# Side-chain swaps in an antibody Fv against PqqD

The target is coenzyme PQQ synthesis protein D (PqqD) from Nocardioides.

Target sequence: MRIVRRPVTDELLIDGELVVLIDDQVLVLSEVASTALHGLVTDVWTSSEDLTACLEASVGLPEEGESAVFALVSSLESAGLVDVDR

Starting Fv, numbered sequentially along each chain: VH: EVQLVESGGGLVQPGGSLRLSCVASGLSLNEYYPSWVRQAPGKGLEWVSAIEALFGNTYYSDSVKGRFTISRDSSMNTLYLQMDSLRVEDTAVYFCARGHDGGGSYANPGNSPFAYWGQGTLVTVSS VL: QSVVTQPPSVSAAPGQKVTISCSGGSFGGIVFIFSWYQQLPGTAPKLLIYDNNKRPSGIPDRFSGSKSGTSATLDITGLQTGDEADYYCGTYDVSLKSWVFGGGTKLTVL

Backbone model:
Amino acid sequence: MRIVRRPVTDELLIDGELVVLIDDQVLVLSEVASTALHGLVTDVWTSSEDLTACLEASVGLPEEGESAVFALVSSLESAGLVDVDR
Amino acid sequence: EVQLVESGGGLVQPGGSLRLSCVASGLSLNEYYPSWVRQAPGKGLEWVSAIEALFGNTYYSDSVKGRFTISRDSSMNTLYLQMDSLRVEDTAVYFCARGHDGGGSYANPGNSPFAYWGQGTLVTVSS
Amino acid sequence: QSVVTQPPSVSAAPGQKVTISCSGGSFGGIVFIFSWYQQLPGTAPKLLIYDNNKRPSGIPDRFSGSKSGTSATLDITGLQTGDEADYYCGTYDVSLKSWVFGGGTKLTVL
């Protein structure tokens, strides 16, 4: 699975949590979601393996870490913050 | 039918401990931000603690930090609050709550408002 | 002290409109997203508004929310005697990494 970050209208990082404006909606991202989005680059595809390694190094992973990362990525996709190539 | 049922409240002396439980049915506590919210008699709502369901990160209000511990048993669909070093000001009805299914599951607690609530369990801390 | 402030009470006659404010004060943090809760006497709170202005399924459109800067409002139109309750705003303070509630507003229908 590969993930690419979509552009947002504006963003602000506050103590490890991103506040993003996408269209006319404000989202406040968790530290985990902010770390994931910060580890992605706009218009550059990243493998899910690389994102998982980034999250493990930054925030750690739960026992079912791969499924937790997939759930997180699906949430970011639903919010319009990333695109996913399956 | 969605149901959250709290238990474990009671009378305890200052400095004592209690463990609260919340069992969910028709609703998963393995999603969003399962939380504890309390209400002292005749007072307003006060958020106490939350756990992020995917990665297990915990959040505490400053009033309870270091004294209370939130935890979860995923297989039993149960949320816990271990309360140690209890004070008179901890006297309240304690509600179990969870975020909205249609809210932002990717988000911090701010995008996961409290959509589901239990009936509450009373904790009385008195000497 | 709460990050946000609500008036302690409001009142209006049946059929009228009432507006309840949730204001970021001088002790306010960094807040962007508001929710509103109704608590009828002797019951658990109920979510009325999320994401500033969205209603969960089953909440009538006579309840509406809006946000301006660090402040929010709840409007209740067509006021009914069954609307007598305590109303709370809730928000997440990014600087405190904490959920916060306003002090609550008691609505009396006269």

All structures and binding effects described here are computed predictions, and none has been measured.

## 1. VL Y92->F

VL Y92->F is expected to hurt, so the starting design remains the baseline. In CDR-L3, the tyrosine hydrogen-bonds to target E17 and rests against both E17 and V28. Phenylalanine keeps the ring but lacks the hydroxyl, and the mutant has no reliable predicted pose. That suggests the hydrogen bond helps position the Fv.

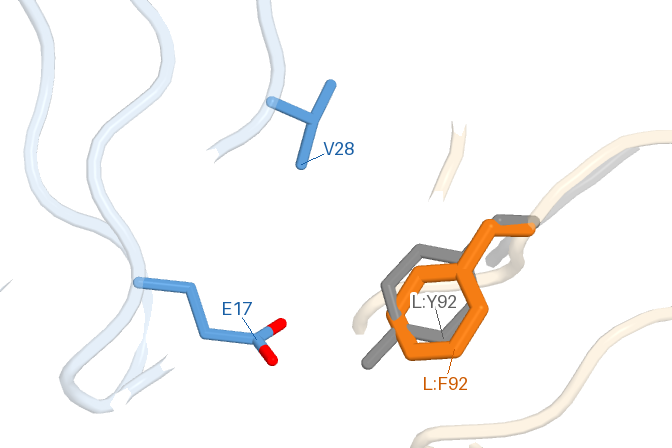
VL Y92->F near target E17 and V28, laid onto the earlier pose, with the old side chain gray, the new one orange and target residues blue. These views use one predicted model apiece and draw its polar contacts as dashes; the text follows the consensus of the predictions, so the two can differ.

## 2. VH A107->V

VH A107->V is expected to help and becomes the baseline. This CDR-H3 position only grazes target V28, L29 and S30, both before and after the swap, so the contacts do not explain the gain. A branched side chain might restrict the loop to a useful shape.

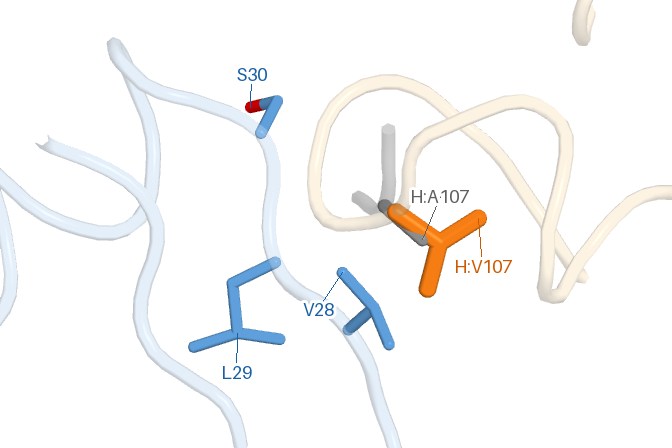
VH A107->V beside target V28, L29 and S30.

## 3. VH F55->Y/S105->I

Together, VH F55->Y/S105->I are expected to hurt, and the baseline stands. F55, in CDR-H2, lies against target V32, P62, A68 and L72. Tyrosine gives up A68 and L72 for the V59-to-L61 stretch, hydrogen-bonding to the G60 backbone. In CDR-H3, I105 presses on target S75, which serine only brushed. The new hydroxyl may draw the ring away from a hydrophobic site, though either swap could be responsible.

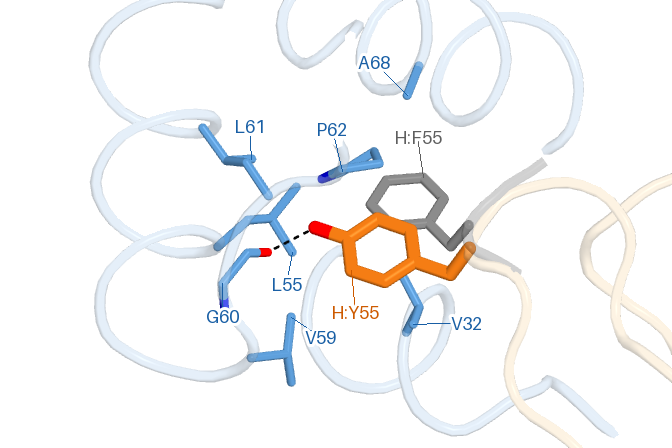
VH F55->Y among target V32, L55, V59, G60, L61, P62 and A68.

## 4. VH L54->I/Y106->L/N111->W and VL I33->P

The combination VH L54->I/Y106->L/N111->W with VL I33->P is expected to hurt badly and is dropped. VH L54 covers target A68, A71 and L72, while isoleucine reaches only A68. VH L106 trades tyrosine's contact with S75 for A71, L72 and a backbone hydrogen bond to S30. VH W111 meets target L27, and VL P33 loses a faint contact with that strand. Poorer helix coverage from position 54 is one possible cause.

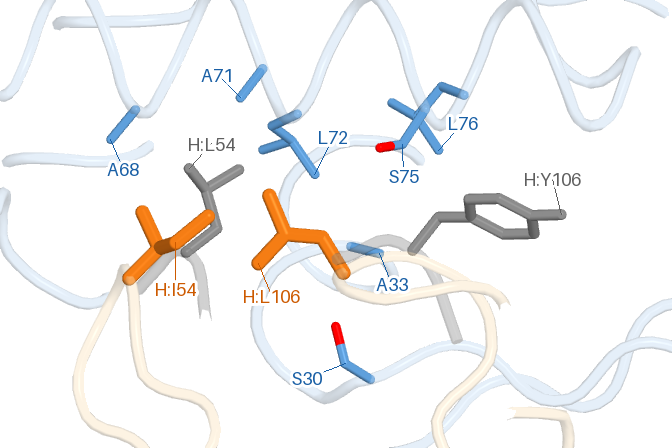
VH Y106->L/L54->I with target S30, A33, A68, A71, L72, S75 and L76.

## 5. VH Y106->F and VL Y92->P

Pairing VH Y106->F with VL Y92->P is also expected to hurt badly, leaving the baseline unchanged. VH Y106 sat against target S75, and VL Y92 bonded to E17, but the mutant cannot be placed with confidence. Proline removes both the hydroxyl and the ring at VL 92. Since losing that hydroxyl alone was harmful, VH F106 need not be the cause.

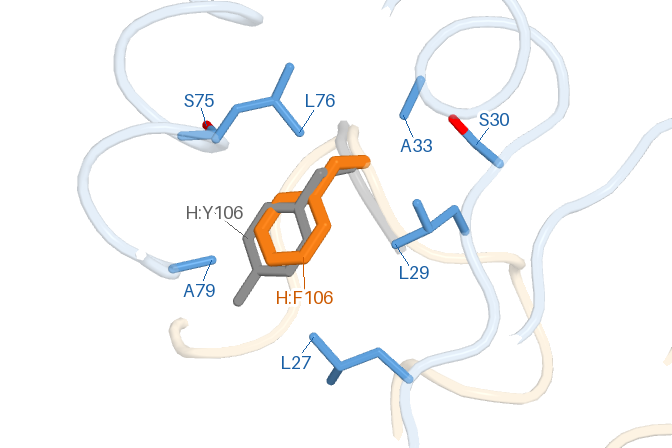
VH Y106->F near target L27, L29, S30, A33, S75, L76 and A79.

## 6. VH Y33->K

On its own, VH Y33->K is expected to hurt and is not kept. The CDR-H1 tyrosine just reaches target S30, whereas lysine makes no lasting contact. VH Y59 gains a hydrogen bond to target E31, so the contacts explain little. Perhaps an aromatic ring here supports the neighboring loops better than a flexible, charged chain.

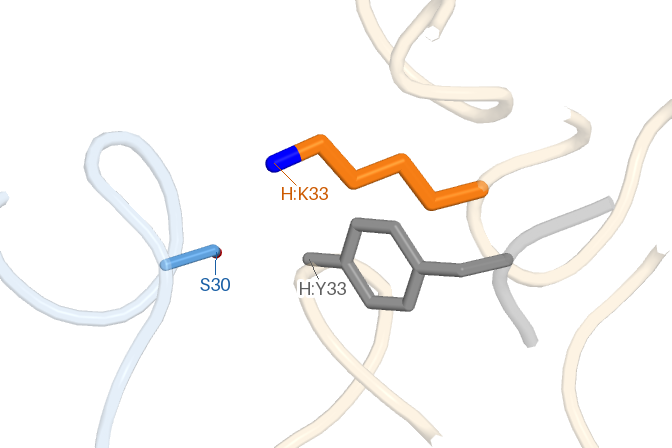
VH Y33->K next to target S30.

## 7. VH S105->G and VL K97->R

VH S105->G plus VL K97->R is expected to hurt, so neither carries forward. The CDR-L3 lysine hydrogen-bonds to the backbone of target D15 and forms a salt bridge with E31. Arginine bridges both E17 and E31 but lets go of D15. Glycine loses serine's light touch on target S75 and may loosen CDR-H3. Extra charge pairing does not guarantee a better prediction.

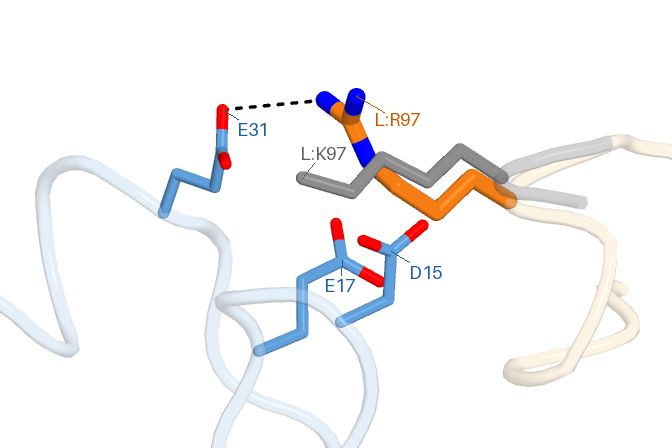
VL K97->R with target D15, E17 and E31.

## 8. VH Y33->F/G104->V/N108->D and VL I30->T

VH Y33->F/G104->V/N108->D with VL I30->T is expected to help, and the whole set enters the baseline. In CDR-H3, V104 settles onto target S75 and A79, where glycine had almost no reach. D108 improves on asparagine's glancing contact, meeting target L27 and hydrogen-bonding to the V28 backbone. The backbones of VH S105 and Y106 also bond to target S75 and S30, respectively.

Meanwhile, VH F33 has no steady contact, VL T30 eases off target I14, and VL K97 loses its salt bridge. A better-seated CDR-H3 plausibly outweighs those losses, but no single swap can take the credit.

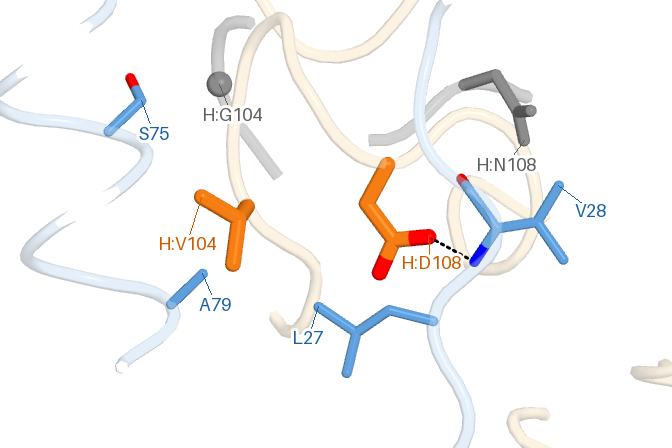
VH N108->D/G104->V with target L27, V28, S75 and A79, the old binder laid onto the new pose.

## 9. VH N57->L/S105->A

The swaps VH N57->L/S105->A are expected to help, giving a new baseline. In CDR-H2, asparagine scarcely reached target V32, while leucine lies against both E31 and V32. A105 loses the backbone hydrogen bond to target S75. Elsewhere, VH F33 meets target S30 and VH Y59 hydrogen-bonds to E31. Covering V32 with a nonpolar side chain is a reasonable explanation, although the swaps are not tested separately.

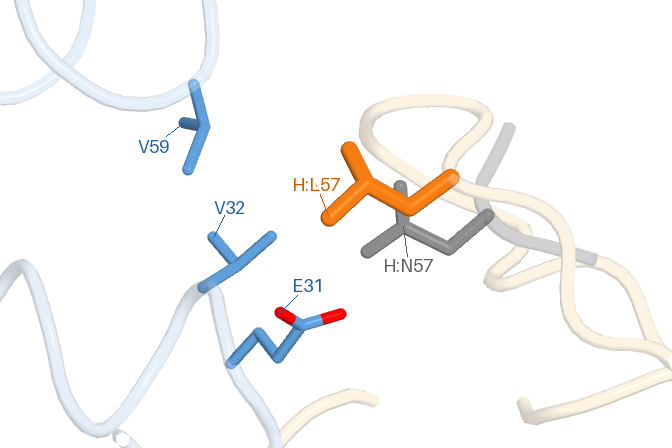
VH N57->L beside target E31, V32 and V59.

## 10. VH F55->T

VH F55->T is expected to hurt severely and is discarded. In the baseline, the ring nestles among target V32, L55, V59, L61, P62, A68 and L72. Threonine retains only V32, and VH L57 and F33 lose their contacts too. This lone swap suggests that the pocket needs a large hydrophobic side chain, which also steadies its neighbors.

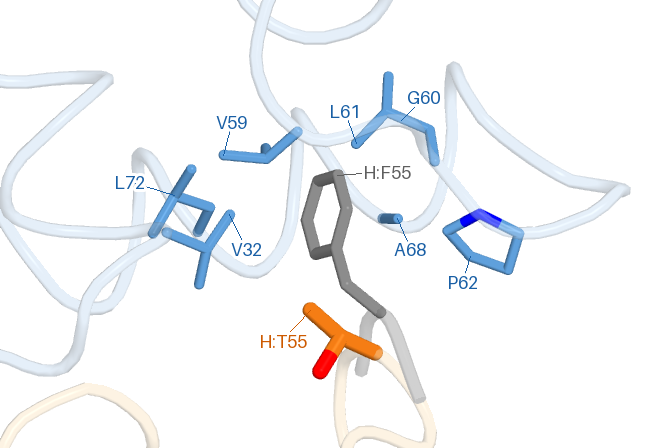
VH F55->T among target V32, V59, G60, L61, P62, A68 and L72.

## 11. VH Y106->R/P109->S/N111->F and VL W99->H

Combining VH Y106->R/P109->S/N111->F with VL W99->H is expected to hurt, and the baseline holds. Arginine gives up Y106's packing on target A71 and S75 and its backbone bond to S30. Serine exchanges P109's contact with L29 and S30 for a hydrogen bond to the V28 backbone. F111 gains V28, while VL 99 stays clear of the target.

VH D108 picks up bonds to target S30, but VH V107 loses its backbone pairing with S30 and its contact with A33. The rearranged loop probably fits less well.

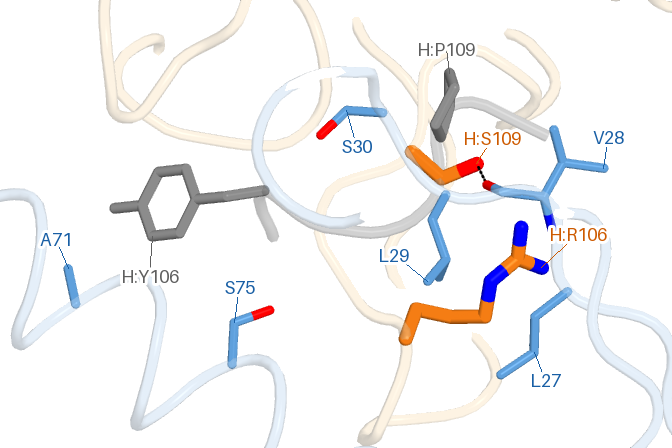
VH P109->S/Y106->R with target L27, V28, L29, S30, A71 and S75.

## 12. VH V104->G/N111->I/A115->G and VL F34->A

VH V104->G/N111->I/A115->G alongside VL F34->A is expected to hurt and is set aside. Returning to glycine at VH 104 removes the packing on target S75 and A79. The other positions have no steady target contact before or after, though they could shape the loops. VH Y59 also loses its bond to target E31, and VL F32 leaves I14. The result is consistent with a useful V104, without isolating it.

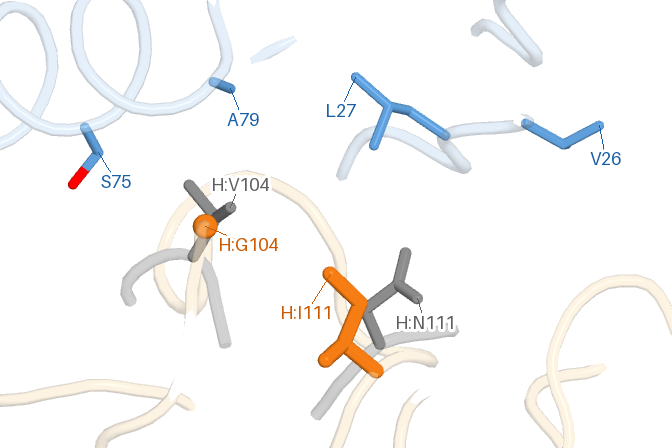
VH V104->G/N111->I near target V26, L27, S75 and A79.

## 13. VH L54->W and VL F32->L/D51->E/Y92->P

VH L54->W with VL F32->L/D51->E/Y92->P is expected to hurt greatly and goes no further. No dependable pose emerges. The swaps disturb VH L54 on the target's A68-to-L72 helix face, VL F32 on I14, V19 and V28, and VL Y92 on E17. VL D51 had no steady contact. Every mutant lacking Y92 has been hard to place, making that loss a likely contributor.

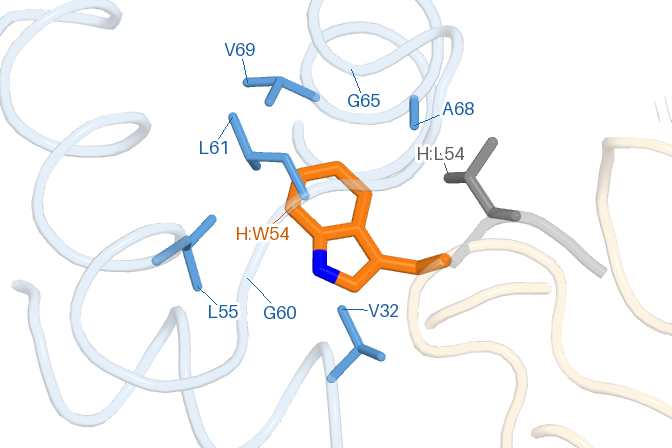
VH L54->W near target V32, L55, G60, L61, G65, A68 and V69.

## 14. VH L54->Y/D108->T

With VH L54->Y/D108->T, the change is expected to hurt badly, so the baseline stays. Tyrosine leaves target A68 and reaches along the helix to hydrogen-bond with S75. Threonine touches target L27 but lacks D108's bond to the V28 backbone. The pose shifts, separating VH V104 from target A79 and VH V107 from S30 and A33. Either the bulkier ring or the missing bond could unseat CDR-H3.

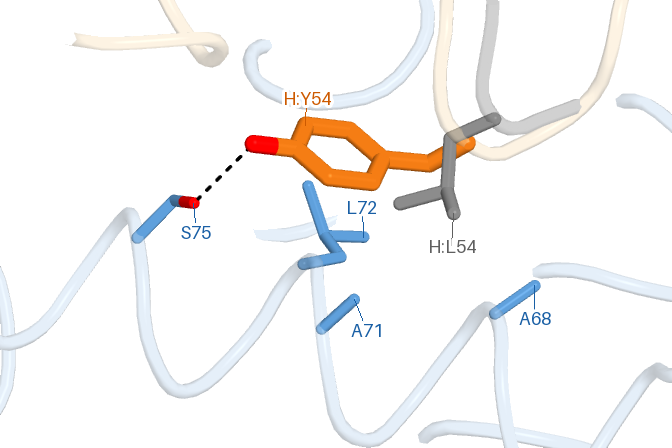
VH L54->Y against target A68, A71, L72 and S75.

## 15. VH P109->R and VL F32->I

VH P109->R with VL F32->I is expected to make little difference and is not adopted. Arginine loses proline's contact with target L29 but keeps S30, adds a salt bridge to E17 and pairs its backbone with V28. In CDR-L1, isoleucine holds target V19 but loses I14 and V28. The polar gains may offset the lost hydrophobic contact.

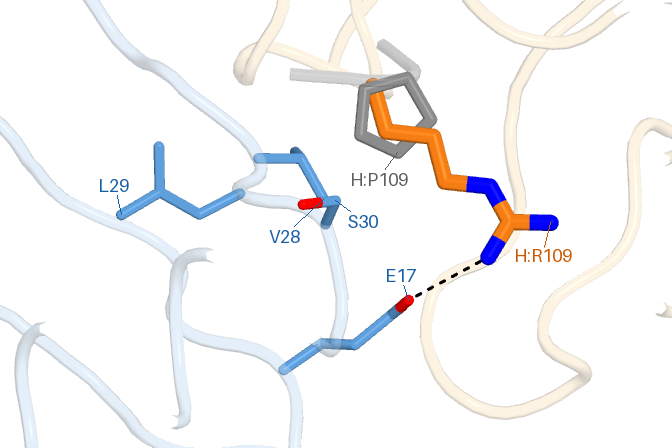
VH P109->R with target E17, V28, L29 and S30.

## 16. VL D51->R

VL D51->R is expected to be roughly neutral, and the baseline is retained. The CDR-L2 aspartate has no steady contact, and arginine only skims target Q25. VL Y92 loses some packing on target E17. Tolerance of a charge reversal suggests that position 51 lies at the edge of the interface.

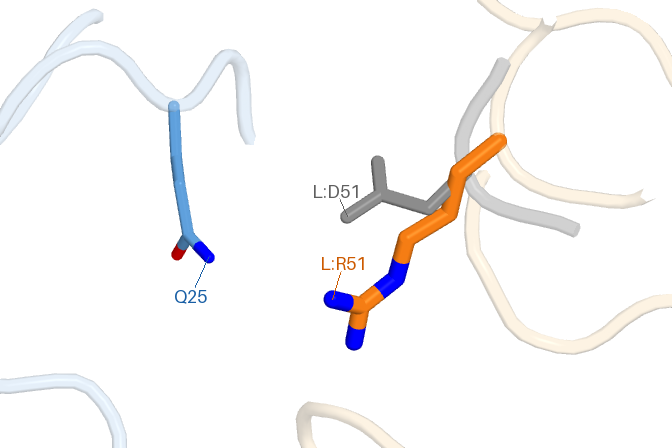
VL D51->R near target Q25.

## 17. VH L54->V/V104->T/G110->L and VL S95->M

The set VH L54->V/V104->T/G110->L with VL S95->M is expected to hurt severely and is rejected. VH V54 keeps target A68 but loses A71 and L72, while VH T104 keeps A79 but loses S75. VH L110 and VL M95 firm up faint contacts with target V28 and I14, respectively. Those additions seemingly cannot make up for thinner coverage of the helix.

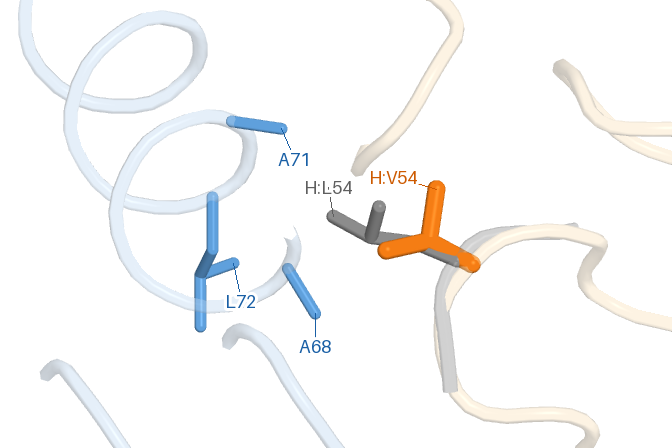
VH L54->V against target A68, A71 and L72.

## What this target wants from a binder

The best design is mutant 9, carrying VH Y33->F/N57->L/G104->V/S105->A/A107->V/N108->D and VL I30->T. It has a confidently modelled interface and is predicted to bind far better than the start.

Final sequence: VH: EVQLVESGGGLVQPGGSLRLSCVASGLSLNEYFPSWVRQAPGKGLEWVSAIEALFGLTYYSDSVKGRFTISRDSSMNTLYLQMDSLRVEDTAVYFCARGHDGGVAYVDPGNSPFAYWGQGTLVTVSS VL: QSVVTQPPSVSAAPGQKVTISCSGGSFGGTVFIFSWYQQLPGTAPKLLIYDNNKRPSGIPDRFSGSKSGTSATLDITGLQTGDEADYYCGTYDVSLKSWVFGGGTKLTVL

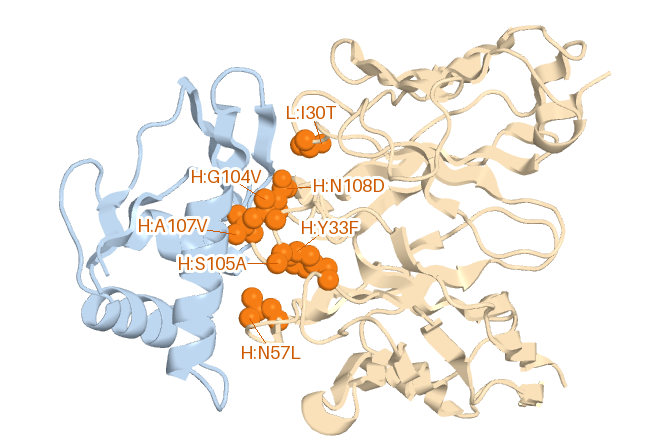
The final complex, with the target pale blue, the binder pale orange and side chains that differ from the start as orange spheres.

The predictions favor hydrophobic coverage from CDR-H2. VH F55 supplies a large nonpolar ring for the pocket around target V32, L61 and L72, with L57 beside it on V32. VH L54 spans target A68, A71 and L72. Every mutant replacing that leucine fares much worse, though always with other swaps present.

In CDR-H3, the favored arrangement puts valines at VH 104 and 107 and tyrosine at 106, against the target helix around S75. Hydrogen bonds run from the 106 and 107 backbones to target S30, and from D108 to the V28 backbone. Of these residues, only V107 is tested alone.

On the light chain, the models favor the VL Y92 hydroxyl on target E17, K97 near the acidic D15, E17 and E31, and nonpolar F32 and V94 over I14 and V28. VL 51 appears permissive.

The predictions argue most directly against removing the VL Y92 hydroxyl, shrinking VH F55 to threonine or putting lysine at VH 33. New hydrogen bonds and salt bridges bring no predicted gain in the mutants that give up established hydrophobic packing on the target's helix.